A phenylalanine sits between two histidines in a loop of the target, a bacterial cupin 2 conserved barrel domain protein. Its ring offers a nonpolar surface, while the backbone beside it offers partners for hydrogen bonds.

The target's sequence is: MGKVSGVDMKSDPYAKYVIKTDIKFKPLEKITADRIIHDCPHDWFNQTLCKLNNSVVRLGIFKGEFHFHKHDNEDEFFFVLDGTFFVDYENKTIELKRHQGIVVPKGVVHRTRATKKAVVLMVELDSVTATGD

The starting design, a 65-residue minibinder, is: MTRLQRLIRQAVRTVLQISDVKRRMREGAAAGASPEVMARLAAELARLRRRDRRLHIQIQRLENQ

Predicted complex (target, then binder):
Amino acid sequence: MGKVSGVDMKSDPYAKYVIKTDIKFKPLEKITADRIIHDCPHDWFNQTLCKLNNSVVRLGIFKGEFHFHKHDNEDEFFFVLDGTFFVDYENKTIELKRHQGIVVPKGVVHRTRATKKAVVLMVELDSVTATGD
Amino acid sequence: MTRLQRLIRQAVRTVLQISDVKRRMREGAAAGASPEVMARLAAELARLRRRDRRLHIQIQRLENQ
Repeated sequence: MGKVSGVDMKSDPYAKYVIKTDIKFKPLEKITADRIIHDCPHDWFNQTLCKLNNSVVRLGIFKGEFHFHKHDNEDEFFFVLDGTFFVDYENKTIELKRHQGIVVPKGVVHRTRATKKAVVLMVELDSVTATGD
Repeated sequence: MTRLQRLIRQAVRTVLQISDVKRRMREGAAAGASPEVMARLAAELARLRRRDRRLHIQIQRLENQ
């Protein structure tokens, strides 16, 4: 209790991210996302669904913005299941609508954002640090 | 170029600087660098992370106007 003493939660840009890396579905278990999507109480939520070889498949439920970051060794695949998702990098913004996607290559500094709730499927190596390198 | 674009450019540069310091820390650790060298790199990393946090907040505030 009182573990937030000495931490300014209002100034921490990472405080709003809820990132769950536990693998939710086992091999041969049906992957079902509808309950996760409808029950999500968070504005920025990312849950690992399953492992696939050395990669993980993750579900993103996003409203707001992530900070600029990069991954030194991992590409990131984003594919929009619902809503509109933006990927910003220095001089460009890519708008992704439902059923559109992009690969952000390793080493590219970027951020992601959604002004209204967006549901995004992600695939990346299991070595990824979600908040960046 | 807008104020938002300038802040984004600064944030991108800061991320690249953080990446470089982290690389130097990994290389220093592998080469057996002295505790003093490693402490200087850690201090530099901490300074860059504070700058990155400030830029992120400034960008968010500007975008929410």

Every structure and effect described here comes from a structure prediction model, and no binding has been measured. Mutations always refer to the binder, and each variant is compared with the baseline, the best design up to that point. The starting design has no reliable placement on the target, so its residues have no contacts we can trust.

What happens if we shorten a polar side chain in the binder's second helix with Q60N? The original glutamine has no known partner. The variant is expected to bind about as well as the baseline. The asparagine only grazes the target's E65 and R111, probably too lightly to matter.

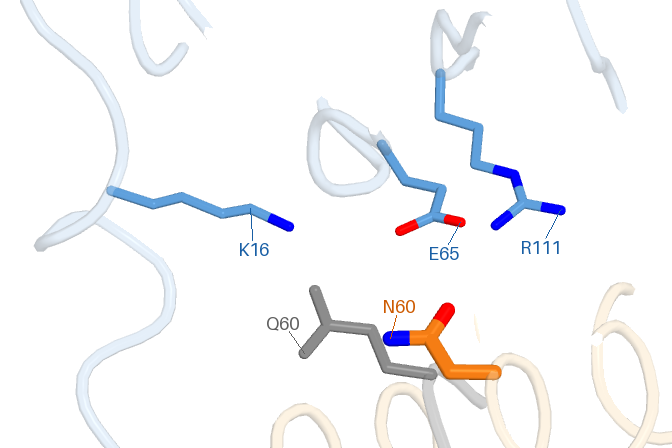
Q60N is shown near the target's K16, E65 and R111, with the old side chain in gray, the new one in orange and target residues in blue. These views use one predicted model apiece and draw its polar contacts as dashes; the discussion ignores those that don't recur across predictions.

What about I8V, which trims a methyl group from an isoleucine in the first helix that has no assigned contact? Predicted binding is essentially unchanged. The binder still has no settled position, and the baseline stands.

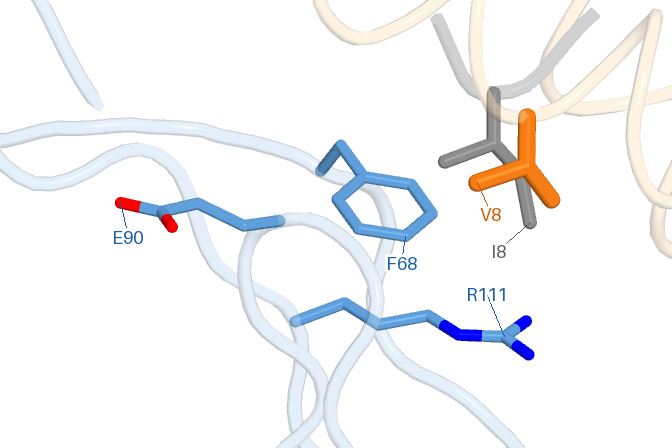
I8V is shown with the target's F68, E90 and R111.

How does an aromatic ring fare in place of the unpartnered glutamine, as Q60Y? This variant is expected to be neither a stronger nor a weaker binder. Tyrosine can both pack and hydrogen bond, but no dependable contact emerges.

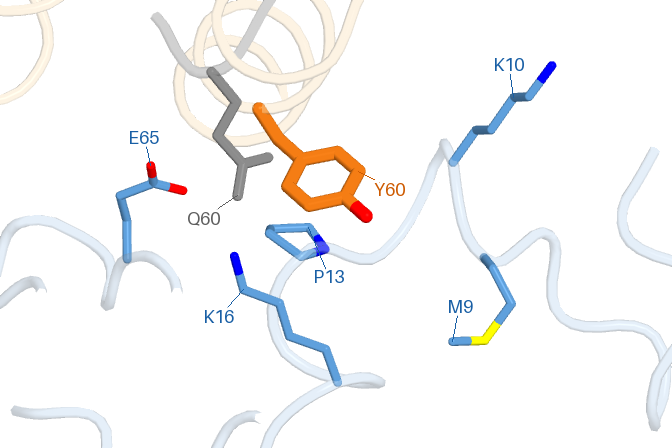
Q60Y is shown with the target's M9, K10, P13, K16 and E65.

And if the same glutamine becomes a short, branched residue, with Q60T? The expected strength of binding stays about level. The placement remains uncertain, so we cannot say what the threonine would touch.

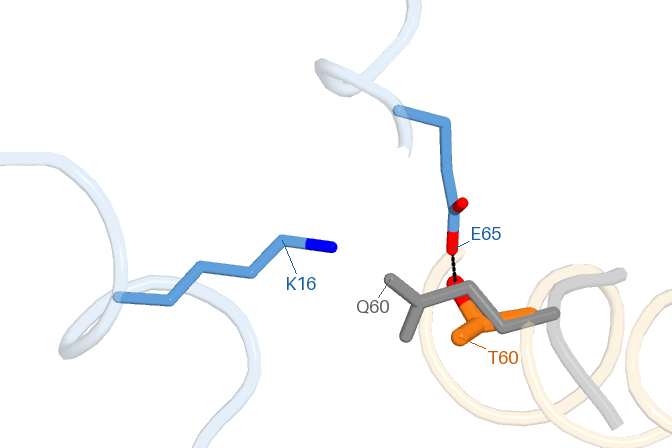
Q60T is shown with the target's K16 and E65.

What does a positive charge do nearby, where I57R replaces an isoleucine with no established contact? The prediction is for much the same binding. Arginine is long and can form salt bridges, yet it finds no reliable partner here.

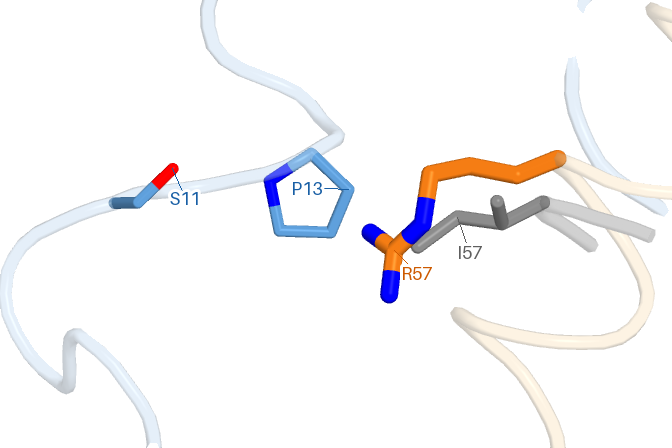
I57R is shown with the target's S11 and P13.

Suppose we alter several basic residues of the first helix, none with a known partner: what comes of R9K+K22V+R26E? We should expect a weaker binder. The combination lowers the binder's positive charge, but with no trustworthy complex, we cannot blame that or any single mutation.

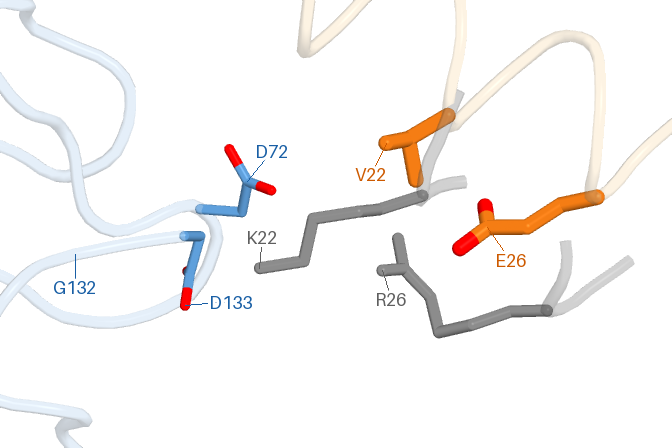
K22V and R26E are shown with the target's D72, G132 and D133.

What follows from V15D, which puts an acid in place of a first-helix valine whose contacts are unknown? The variant is expected to be a weaker binder, and its position stays unresolved. Aspartate is poor at forming helices and costly to bury, and either could contribute.

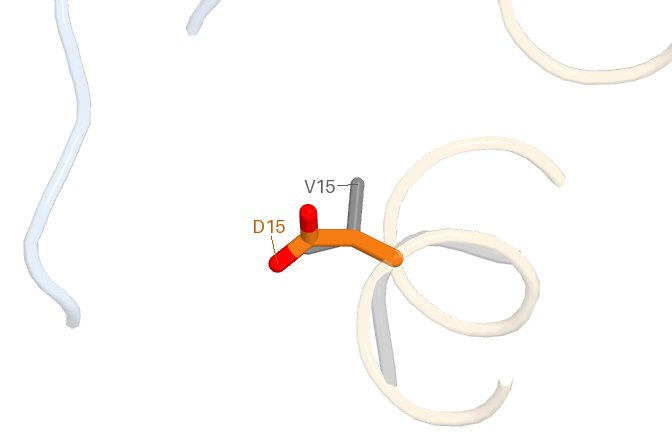
V15D is shown with the old binder laid onto the new pose and no target residue close enough to draw.

One turn along, how does S19R do, trading a small serine with no assigned partner for a long, charged side chain? A weaker binder is predicted. The arginine's bulk or charge may be unwelcome, though there are no dependable contacts to confirm it.

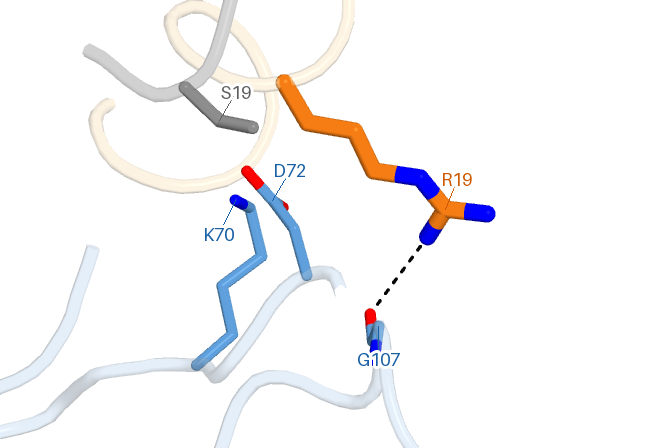
S19R is shown with the target's K70, D72 and G107.

What if both helices change, through R9V+V15I+I59N, at positions with no established contacts? The expectation is a weaker binder than the baseline. The complex is still uncertain, so the loss is unexplained and belongs to the set as a whole.

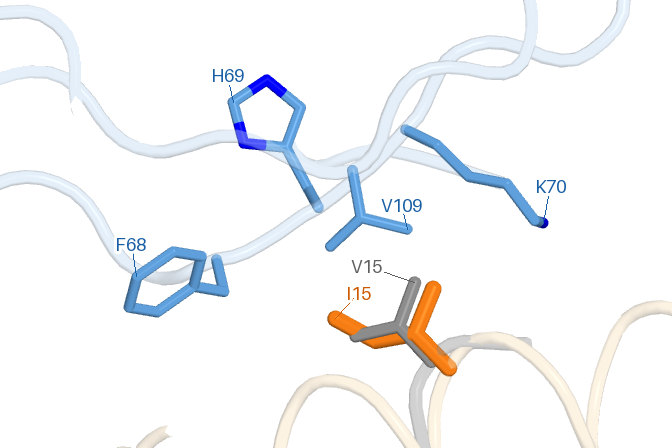
V15I is shown with the target's F68, H69, K70 and V109.

How does I57M behave, swapping the unplaced, branched isoleucine for a flexible residue that is also nonpolar? Expected binding hardly moves. The methionine does rest against the target's P13, a natural partner for a greasy side chain, but that is apparently too little to displace the baseline.

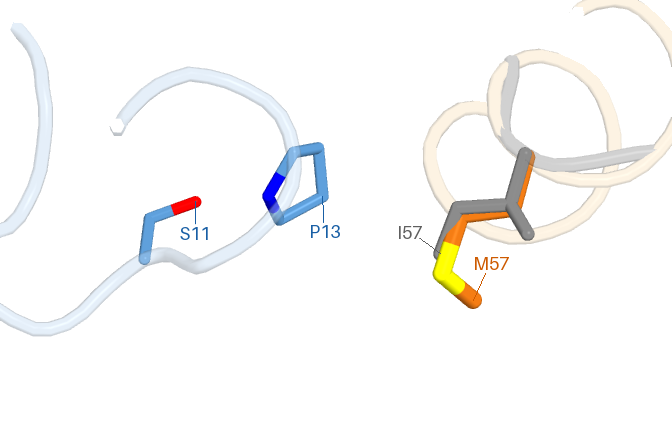
I57M is shown with the target's S11 and P13.

What about Q60F, a purely nonpolar ring in place of the glutamine with no known contact? It is expected to bind on a par with the baseline, and no firm placement appears. Small, large, polar and nonpolar replacements have now behaved alike, suggesting that this position cannot anchor the binder by itself.

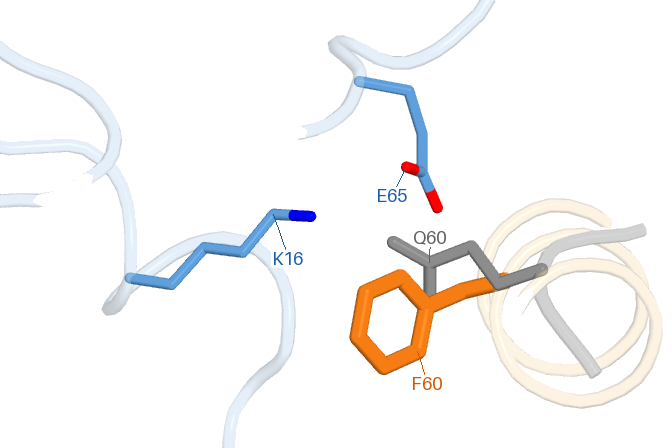
Q60F is shown with the target's K16 and E65.

What does I8E do, bringing a negative charge to the first-helix isoleucine's position, still without a known partner? This one is expected to be a weaker binder. No reliable contacts explain why, but since valine was tolerated, the charge is a possible cause.

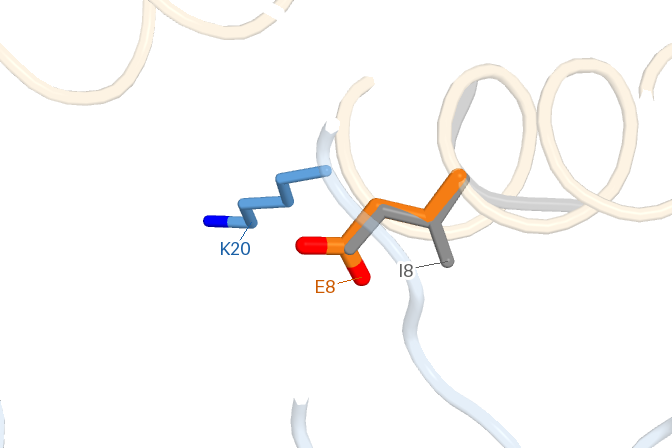
I8E is shown near the target's K20, with the old binder laid onto the new pose.

How much can it matter to turn an acid into its amide, with D52N, at a second-helix aspartate that has no assigned contact? The variant is expected to be a far stronger binder, and it becomes the baseline. The binder now takes a defined position, with N52 hydrogen bonding to the target's Y14 and to the backbone of its F68. Asparagine has nearly the shape of aspartate, but it is neutral and can donate hydrogen bonds. That probably lets it sit against a loop where a charged acid would be costly to bury.

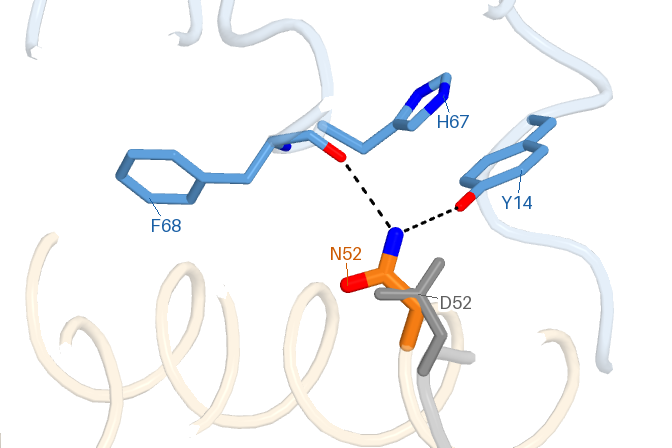
D52N is shown with the target's Y14, H67 and F68.

The binder's V12, in the first helix, now lies against the target's F68 and V109, so what happens with V12Q? A stronger binder is expected, and the mutation is carried forward. Glutamine keeps that packing and adds a hydrogen bond to the backbone of the target's E90. Its methylene groups seem to do the valine's job while its amide reaches a polar partner that valine cannot use.

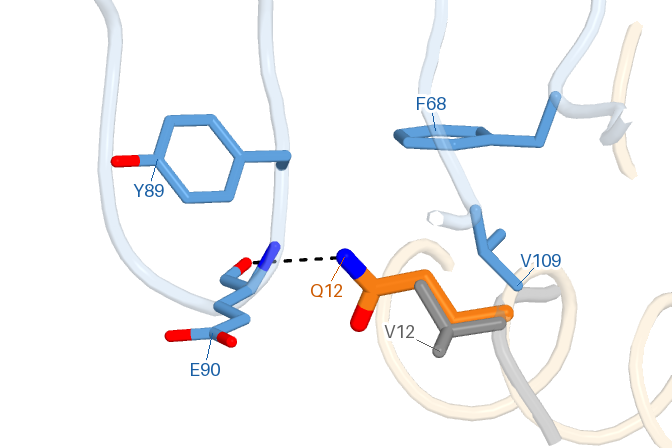
V12Q is shown with the target's F68, Y89, E90 and V109.

What should we make of I8N+H56F+E63Y? The binder's I8 leans on the target's F68, and its H56 lies against the target's P13, Y14, E65 and H67. Its E63 forms a salt bridge with the target's R111 but also sits close to the like-charged E65. Together, the mutations are expected to give a stronger binder, and all join the baseline.

N8 stays against the target's F68 and adds a hydrogen bond to R111. F56 keeps the histidine's contacts and extends to the target's Y17 and F66, as suits a nonpolar ring in an aromatic neighborhood. Y63 packs against the target's E65 and R113 and hydrogen bonds to R111 and R113, giving up the salt bridge but removing the likely repulsion. The binder's unchanged Q60 also gains a hydrogen bond to the target's K16. Any of these could help, and no variant separates them.

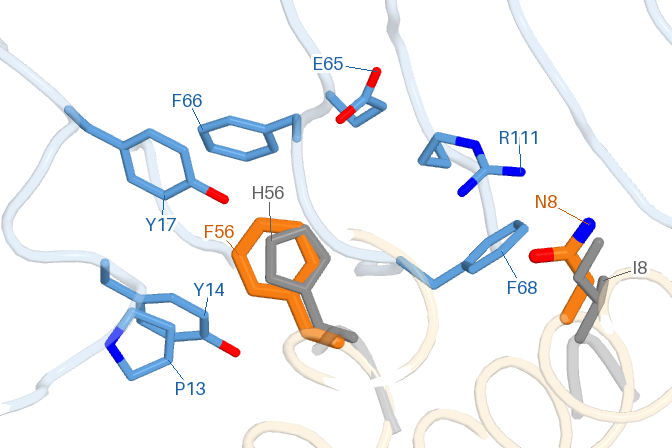
H56F and I8N are shown with the target's P13, Y14, Y17, E65, F66, F68 and R111.

Where does I18M+S19K+F56Y lead? The binder's I18 just brushes the target's D133, its S19 hydrogen bonds to the target's K70, and its F56 occupies the aromatic patch we just met. The result is expected to be a far weaker binder, and the defined placement is lost. Lysine at binder position 19 would face another positive charge, which fits the earlier loss with arginine. The tyrosine's hydroxyl might also crowd the patch, and the methionine cannot be ruled out. We keep the baseline.

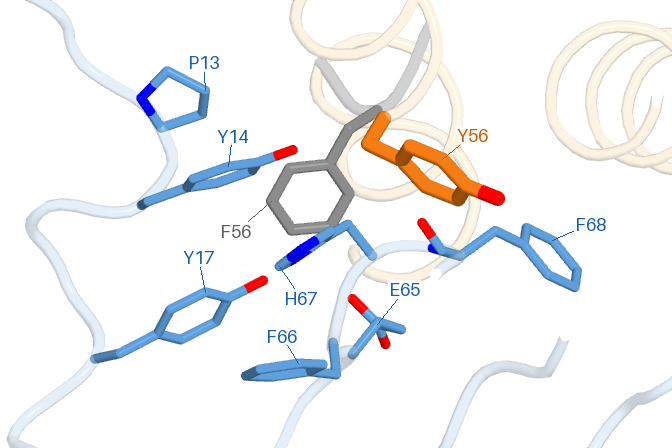
F56Y is shown with the target's P13, Y14, Y17, E65, F66, H67 and F68, with the variant laid onto the earlier design's pose.

What comes of Q10R, at a first-helix glutamine that makes no lasting contact with the target? Binding is expected to stay about the same. The arginine finds no steady partner either, so its charge presumably stays in solvent, and it is not adopted.

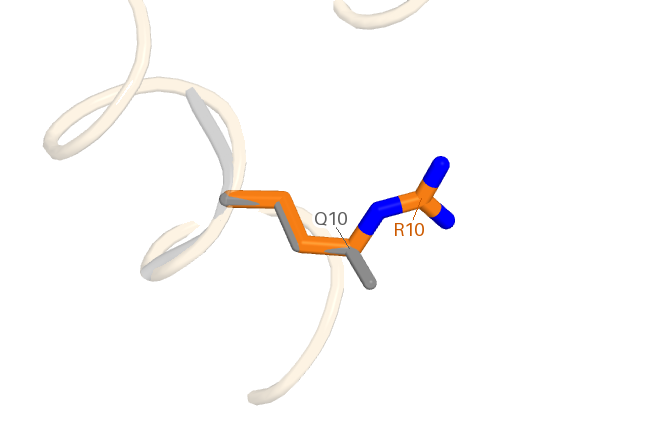
Q10R is shown with no target residue close enough to draw.

And next door, what does R9A do to an arginine that only skims the target's N91? The variant is expected to be a comparable binder, leaving the baseline in place. Alanine makes no steady contact, and the binder's Y63 loses its hydrogen bond to the target's R111. Neither interaction seems essential.

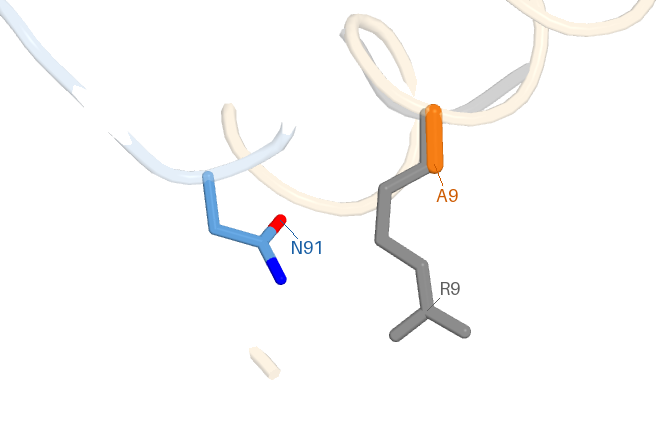
R9A is shown with the target's N91.

The best design overall carries I8N+V12Q+D52N+H56F+E63Y. It is expected to be a far stronger binder than the start, and its interface is predicted with confidence.

Its sequence is: MTRLQRLNRQAQRTVLQISDVKRRMREGAAAGASPEVMARLAAELARLRRRNRRLFIQIQRLYNQ

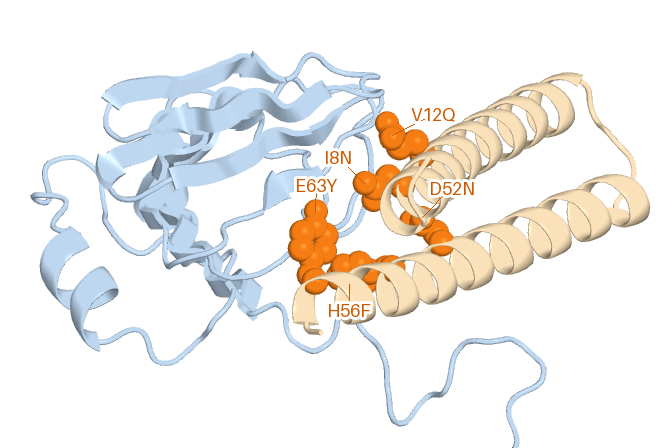
The whole final complex is shown with the target in pale blue, the binder in pale orange and the side chains that differ from the start as orange spheres.

So what does this target want from a binder? The predictions favor, most clearly, a neutral amide at binder position 52 that hydrogen bonds to the backbone of the target's F68. The binder's N8, A11, Q12 and V15 pack around that same phenylalanine, and its Q12, V15 and L16 cover the target's V109. Glutamine suits binder position 12 because it both packs and reaches the backbone of the target's E90.

With the caution that they arrived together, the predictions also favor phenylalanine at binder position 56, against the target's P13, Y14, Y17 and F66, and neutral hydrogen-bonding residues at positions 8 and 63, facing the target's R111 and R113. Around this core, the binder's S19 and Q60 hydrogen bond to the target's K70 and K16, its K22 and R49 to the backbone of D133, and its R50 to the backbone of S5. The binder's R53 and I57 add packing on the target's P13.

The predictions argue against acids at binder positions 8, 15 and 52, all of which end up beside the target's F68, and against a long positive side chain at position 19, near the target's K70. Tyrosine at position 56 is suspect, though never tried alone. What they favor near the F68 loop is uncharged side chains that pack closely and, where a partner is within reach, add a hydrogen bond.